# Nanobody design against a Dreissena polymorpha RING-type protein

The target was a RING-type domain-containing protein from Dreissena polymorpha, possibly a single domain of it.

Target sequence: MKIQGTDEDSDQISQNCFHGDPITENQRLKSLLLCMRCKSKEANVLFLPCAHHRMCTECARGIEKCPVCQQTIQTSVQTFLT

Starting nanobody, numbered sequentially along the chain: QVQLQESGGGLVQAGGSLRLSCAASRSLSSGVVWNWYRQPPGMQRELVATIDDNIPIYYADSVKGRFTISRDRARNTVYLQMNSLKPEDTGVYYCNAIVIKRGYGYSEQYWGQGTQVTVSS

Predicted complex (target, then binder):
Amino acid sequence: MKIQGTDEDSDQISQNCFHGDPITENQRLKSLLLCMRCKSKEANVLFLPCAHHRMCTECARGIEKCPVCQQTIQTSVQTFLT
Amino acid sequence: QVQLQESGGGLVQAGGSLRLSCAASRSLSSGVVWNWYRQPPGMQRELVATIDDNIPIYYADSVKGRFTISRDRARNTVYLQMNSLKPEDTGVYYCNAIVIKRGYGYSEQYWGQGTQVTVSS
């Protein structure tokens, strides 16, 4: 249902429309580029079959279930900037 | 929008071979992950093989040594060579492409409509 991170942190109130603030949207897109765990290295691991792409190689090492959806990882792909 | 079309399925005796093709309606950028999935009758879809750009990186244990995934970039086509087929290989086979948009922080997925593979005993 609507289960999301139940963090009452004030930075969740910024739900700006994409067309209304290009700088905020650029910052949101850049945060999706970073590993969800360490938040410093680029997210460059695609988990399959779930297709989530939110972890760096270091943080993904040894992970058996996707931290986003908890599906078992059958394989993963290190993606490269092209 | 990219369309994927599978072909090469059909009815085959156990021990036989089939080659599936997945043609993309136009060229996809580099950094594409191609997958074959299959859905046996009454069961959930399962990942069969993965090729990262041009390098095969994954086969399900049930198909290792019998199936080979490959890509012809010039023809925008991915193949699944299926040898030594068994009745348990029966199912609808789906082609899937994942295009990684790393500069935009997301990926796009494309799916074919599926091709039936039936292996008789």

All structures and outcomes here reflect how a structure prediction model saw the interface, and none was measured in a lab.

## Ile100Ser

The first candidate changed the binder's Ile100, a CDR3 residue that rested against the target's Leu46 and Thr79. The result was a predicted loss, and the starting design remained the current lead. The candidate could not be placed on the target with confidence. Serine is small and polar, so it probably left bare a nonpolar surface that isoleucine had covered.

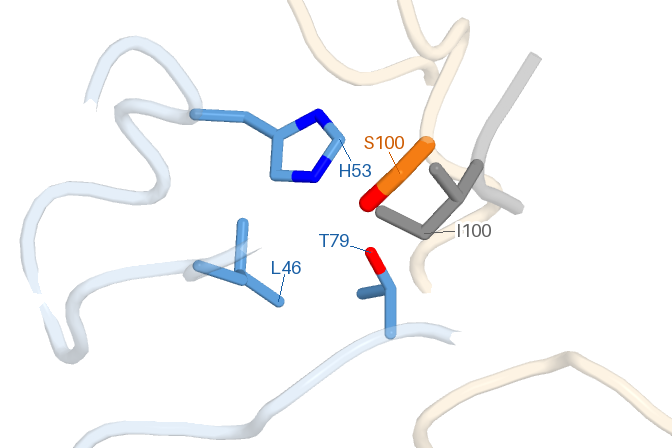
Ile100Ser laid onto the earlier pose near the target's Leu46, His53 and Thr79, with the old side chain in gray, the new one in orange and target residues in blue. Throughout, dashed lines are the polar contacts of just the one model drawn; some don't hold up in repeat predictions, and the text doesn't count them.

## Ile98Leu/Ile100Asp

Both of these CDR3 isoleucines touched the target's Leu46, and Ile100 also reached Thr79. Changing them together was predicted to be very harmful, and the candidate was dropped. Again no reliable binding pose emerged. Burying an aspartate's charge against leucine would be costly, although the altered branching at position 98 may have contributed too.

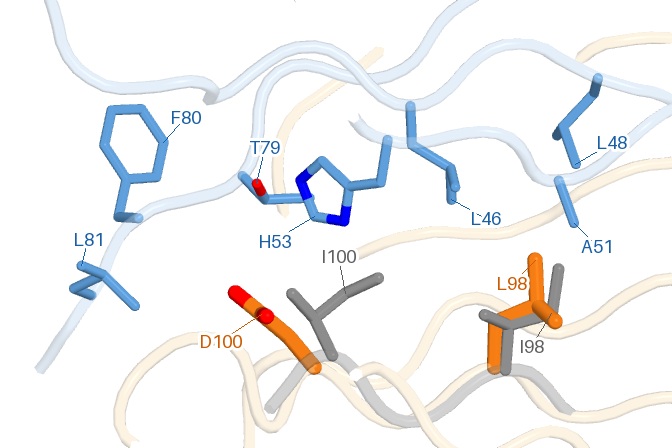
Ile98Leu/Ile100Asp with the target's Leu46, Leu48, Ala51, His53, Thr79, Phe80 and Leu81.

## Gly103Tyr

Gly103 in CDR3 only grazed the target's Leu33. Tyrosine here was predicted to be harmless but no real help, so it was not kept. The ring settled against Leu33, the binder moved on the target, and its Arg102 and Ser107 formed hydrogen bonds to the backbone of target Ala43 and Ala51, respectively. These added contacts did not translate into an advantage.

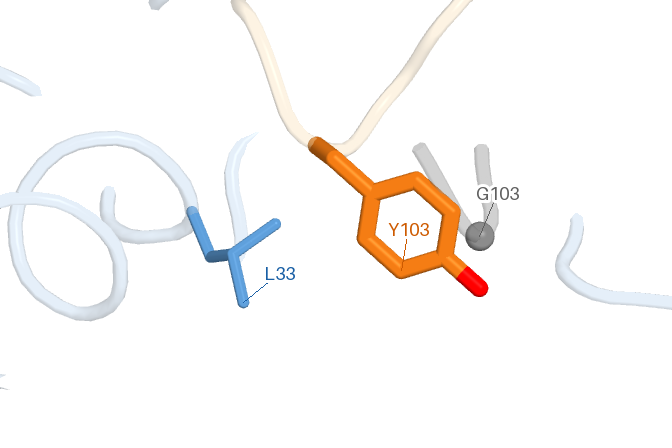
Gly103Tyr beside the target's Leu33, with the old binder laid onto the new pose.

## Thr50Leu/Arg102Leu

Thr50 in CDR2 lay against the target's Leu48. Arg102 in CDR3 made a salt bridge with target Glu42 and leaned on His53 and Leu81. The double change brought neither a predicted gain nor a loss, and the current lead stood.

In a shifted pose, Leu50 met the target's Val77 and Leu102 met Leu33 and Leu81. The backbone of framework residues Arg45 and Leu47 hydrogen-bonded to target Gln74, and Leu47 also touched Thr75, while the binder's Val33, Asp52 and Ile57 all left Val77. One set of contacts seems to have been traded for another of similar worth, with the salt bridge dispensable in this arrangement.

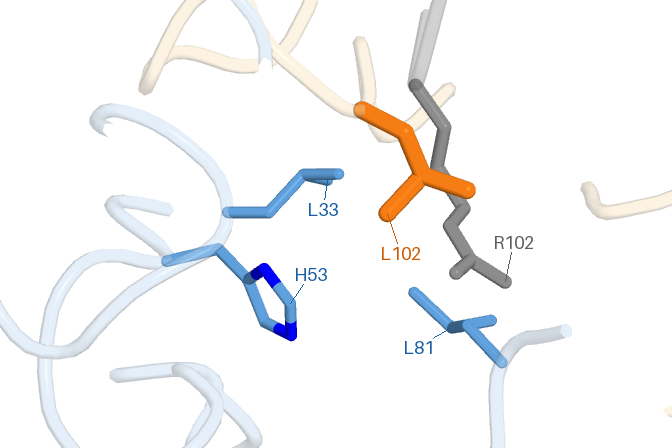
Arg102Leu with the target's Leu33, His53 and Leu81, with the old binder laid onto the new pose.

## Ser107Pro

Ser107 in CDR3 had only a faint contact with the target's Ala51. Proline gave a predicted gain, and this candidate became the current lead. The binder repositioned, with Pro107 against target His53 and Ile100 now reaching Leu81. Proline restricts the backbone and offers a nonpolar ring, so it may have steadied the loop while giving the histidine a surface to rest on.

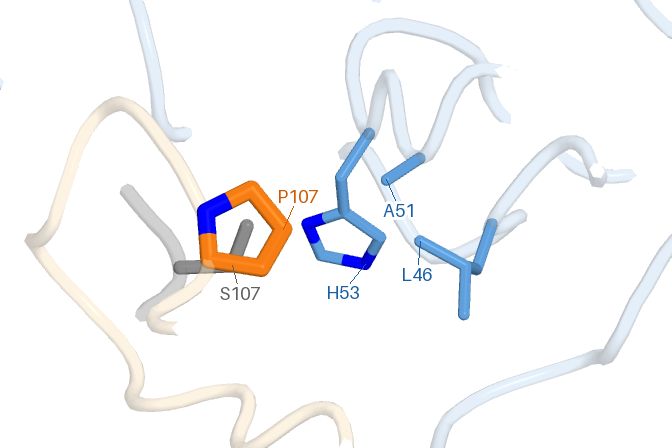
Ser107Pro with the target's Leu46, Ala51 and His53.

## Asp53Arg/Gly103Tyr

Asp53 in CDR2 had no consistent contact with the target, and Gly103 still just brushed target Leu33. The pair was predicted to be helpful, and both changes joined Pro107 in the current lead.

The new contacts were too light to explain this: Arg53 skimmed the target's Gln78 and Phe80, and Tyr103 skimmed Leu33. Tyr103 alone had been neutral, but that was before Pro107, so neither change could take the credit. Removing a negative charge or limiting the flexibility of CDR3 may have mattered.

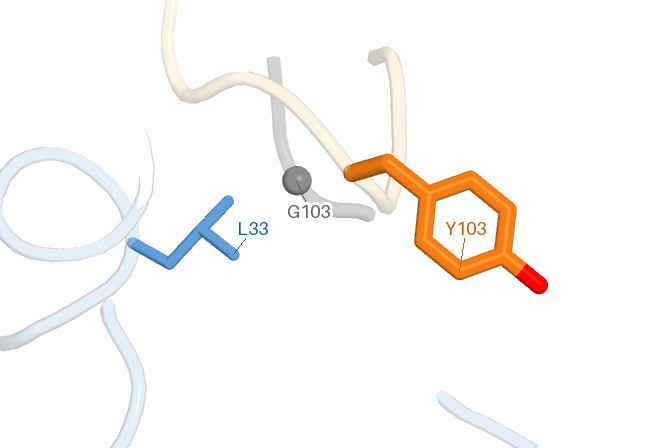
Gly103Tyr, one of the two changes, beside the target's Leu33.

## Asp52Tyr

Asp52 in CDR2 sat against the target's Val77. A predicted gain followed its replacement with tyrosine, which was carried into the current lead. Tyr52 covered both Val77 and Thr79 and hydrogen-bonded to the backbone of target Phe80. Meanwhile the binder's Ile57 lost contact with Val77, and Arg102 with Thr82. An uncharged ring with a polar tip probably suited this stretch of mostly nonpolar surface and exposed backbone better than a short carboxylate did.

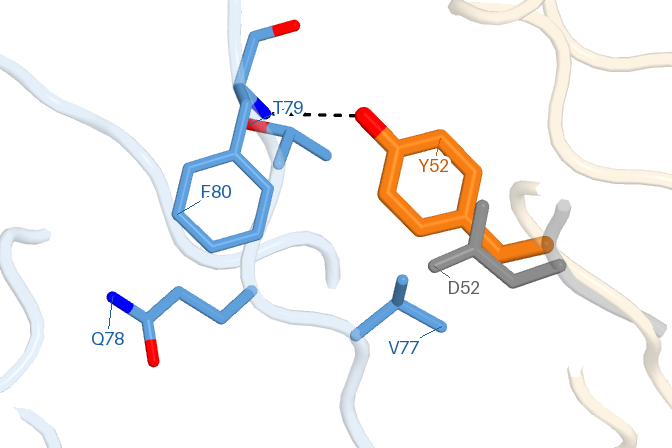
Asp52Tyr with the target's Val77, Gln78, Thr79 and Phe80.

## Lys101Arg

Lys101 in CDR3 made glancing contact with the target's Leu33 and Leu81. The change to arginine was predicted to be neutral and was not adopted. Arg101 only brushed target Phe80. Both side chains are long and positive, and neither appeared to do much at the interface.

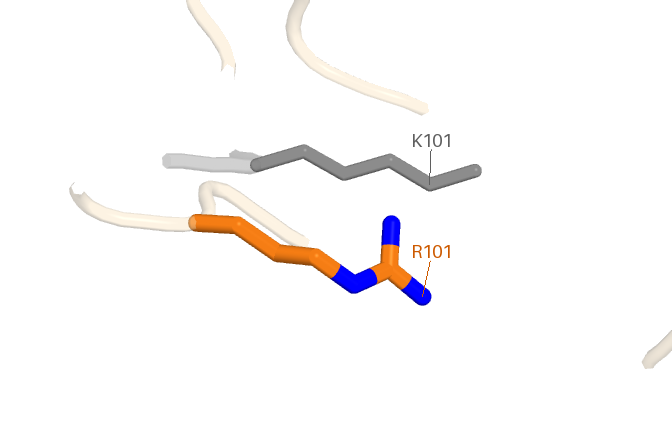
Lys101Arg, with no target residue close enough to be drawn.

## Arg53Val

In the current lead, the binder's Arg53 lightly touched the target's Phe80 and Thr82. Valine was predicted to be harmless, though with no gain, so arginine stayed. Val53 made no lasting contact with the target. This suggested that the earlier benefit of Asp53Arg/Gly103Tyr did not depend on a positive charge at position 53.

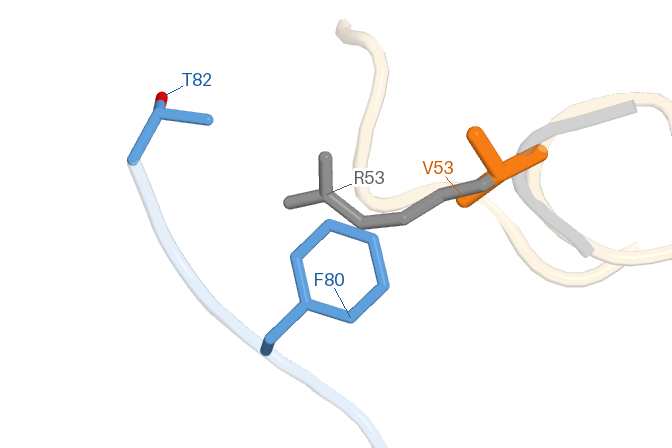
Arg53Val with the target's Phe80 and Thr82.

## Gly31Asn

Gly31 in CDR1 had no regular partner on the target. With asparagine the prediction stayed level, as did the current lead. Asn31 hydrogen-bonded to the backbone of target Phe80, and the binder's Tyr52 gained contact with that residue, but Ile100 came away from target His53. The gains and the loss may have cancelled, and a hydrogen bond in an exposed spot is often worth little because it competes with water.

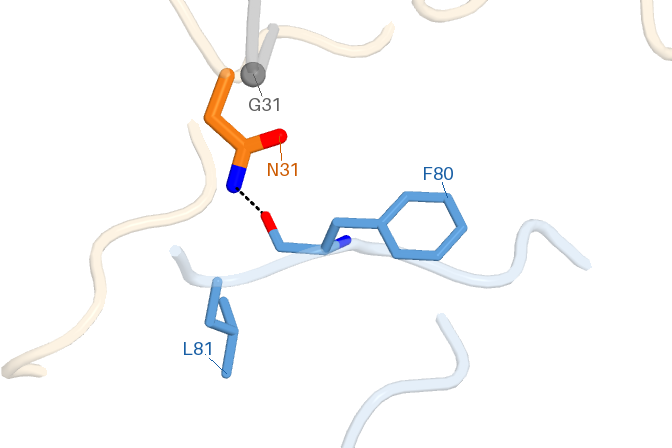
Gly31Asn with the target's Phe80 and Leu81, with the old binder laid onto the new pose.

## Val32Thr

Val32, also in CDR1, did not engage the target consistently. Threonine was predicted to make no real difference and was set aside. It did not engage the target either, although the binder's Tyr52 again picked up target Phe80. A side chain of nearly the same shape, outside the contact surface, probably had little to disturb.

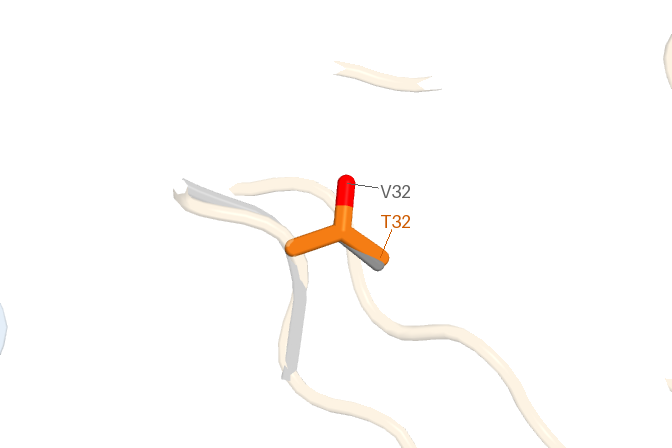
Val32Thr, with no target residue near enough to be drawn.

## Tyr52Gln

The binder's Tyr52 covered the target's Val77 and Thr79 and hydrogen-bonded to the backbone of Phe80. Glutamine produced no clear predicted gain or loss, and tyrosine was retained. Gln52 lay against Val77 and Phe80 and bonded to the backbone of Gln78 instead. An aromatic ring therefore seemed unnecessary. Unlike aspartate, both tyrosine and glutamine are uncharged and long enough to cover Val77 while reaching the backbone beyond it.

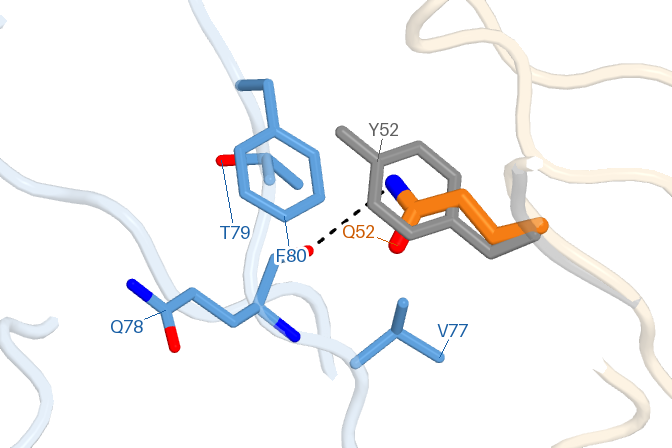
Tyr52Gln with the target's Val77, Gln78, Thr79 and Phe80, with the old binder laid onto the new pose.

## Ile100Tyr/Tyr104Trp

In the current lead's CDR3, Ile100 rested on the target's His53, and Tyr104 grazed Leu33. Enlarging both caused a large predicted loss, and the candidate was discarded.

Tyr100 touched target His53 and Leu81, Trp104 reached Phe18, and the binder's Ile57 returned to Val77, so the contacts alone did not account for the loss. The larger rings may have crowded the loop or strained its fit, but either change could have been responsible.

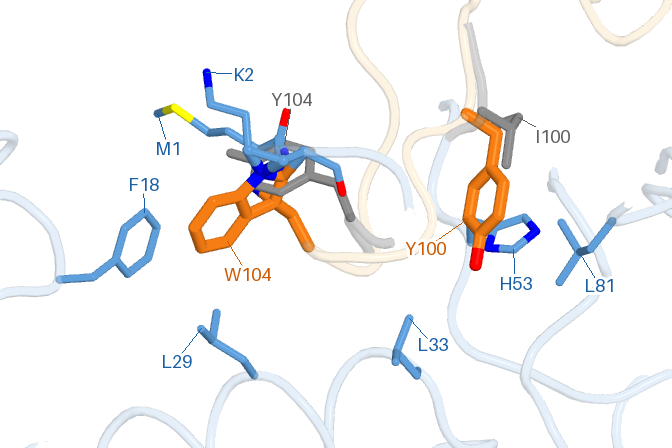
Ile100Tyr/Tyr104Trp with target residues including Phe18, Leu33, His53 and Leu81, with the old binder laid onto the new pose.

## Tyr58Phe

Tyr58 in CDR2 lay along the target's Gln74 and Thr75. Removing its hydroxyl was predicted to be harmless, without improving on the current lead. Phe58 kept both contacts, which suggested that the ring was what mattered here.

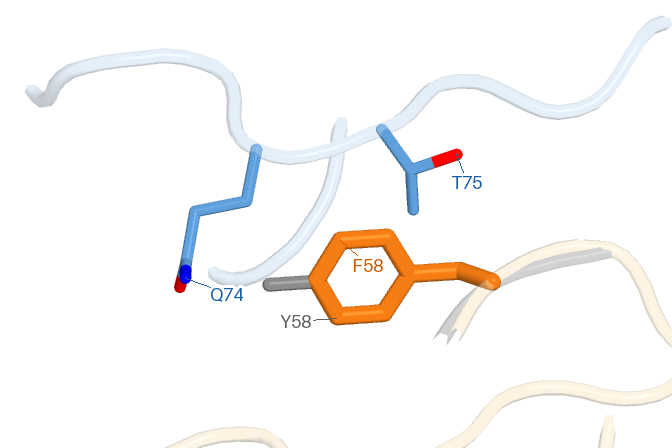
Tyr58Phe with the target's Gln74 and Thr75, with the old binder laid onto the new pose.

## Lys101Arg/Tyr106Phe

These CDR3 residues were both peripheral, with Lys101 brushing the target's Leu33 and Leu81 and Tyr106 brushing Leu32. The pair was predicted to be neutral, and neither change was carried forward. Phe106 sat more firmly against Leu32, while Arg101 had no stable contact. Since Lys101Arg alone had also been neutral, the closer fit to Leu32 apparently added little.

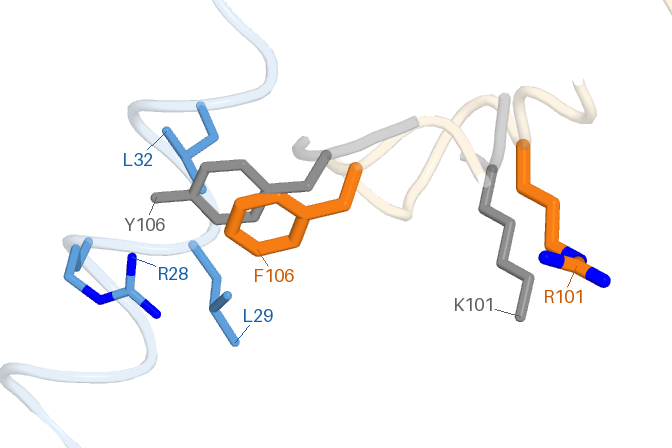
Lys101Arg/Tyr106Phe with the target's Arg28, Leu29 and Leu32.

## Arg53Asn/Ile100Pro

The binder's Arg53 skimmed the target's Phe80 and Thr82, and Ile100 rested on His53. This combination was predicted to be harmful, so the current lead was kept.

Asn53 only grazed Phe80, and Pro100 touched Thr79 in place of His53. Elsewhere, the binder's Tyr52 gained target Phe80 and Ile57 gained Val77. Position 53 had tolerated valine, making proline the likelier cause, though it was not tested alone. It may have bent the CDR3 backbone unfavorably or filled the space less well than isoleucine.

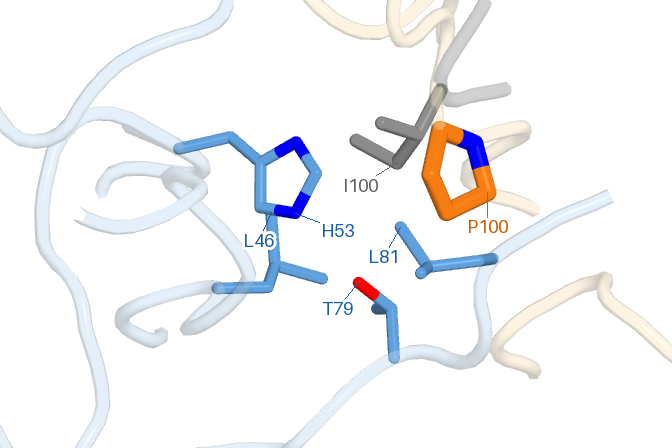
Ile100Pro with the target's Leu46, His53, Thr79 and Leu81.

## The best design

The best design overall was Asp52Tyr/Asp53Arg/Gly103Tyr/Ser107Pro. It showed a large predicted gain over the starting nanobody, and its interface was modelled with confidence.

Final sequence: QVQLQESGGGLVQAGGSLRLSCAASRSLSSGVVWNWYRQPPGMQRELVATIYRNIPIYYADSVKGRFTISRDRARNTVYLQMNSLKPEDTGVYYCNAIVIKRYYGYPEQYWGQGTQVTVSS

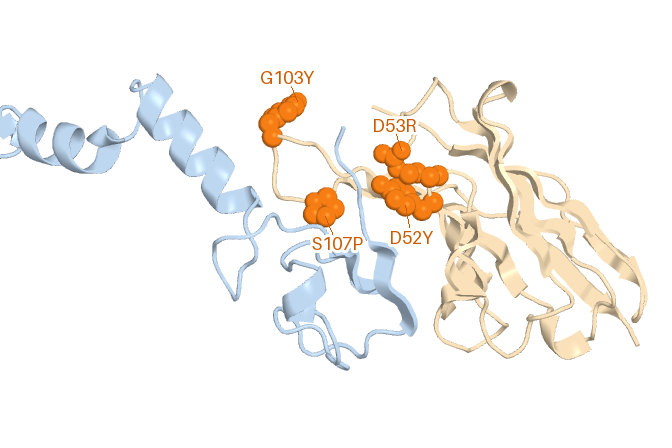
The whole final complex, with the target in pale blue, the binder in pale orange and the side chains that differ from the start as orange spheres.

## What this target wants from a binder

The predictions favored a largely nonpolar face over the target's Leu46 to His53 segment and its Gln74 to Phe80 segment. In the best design, the binder's Val33 and Ile98 covered Leu46, Thr50 met Leu48, Tyr37 met Pro49 and Gln109 met Ala51. Ile100 and Pro107 shared His53, Tyr58 lay along Gln74 and Thr75, and Val33 and Tyr52 shared Val77, with Tyr52 extending to Thr79 and the Phe80 backbone.

The preferred side chains were isoleucine at binder position 100, proline over serine at 107, and a long uncharged hydrogen-bonding residue at 52, either tyrosine or glutamine. Either ring tried at 58 served. Arg53 and Tyr103 were favored as a pair, though valine could stand in at 53. The changes tried at 31, 32, 101 and 106 made little predicted difference, even when they added contacts.

The predictions argued against aspartate at 52 and, most consistently, against replacing Ile100. Every candidate that replaced it showed a predicted loss, although only serine was tested alone, and aspartate, tyrosine and proline each came with a second change.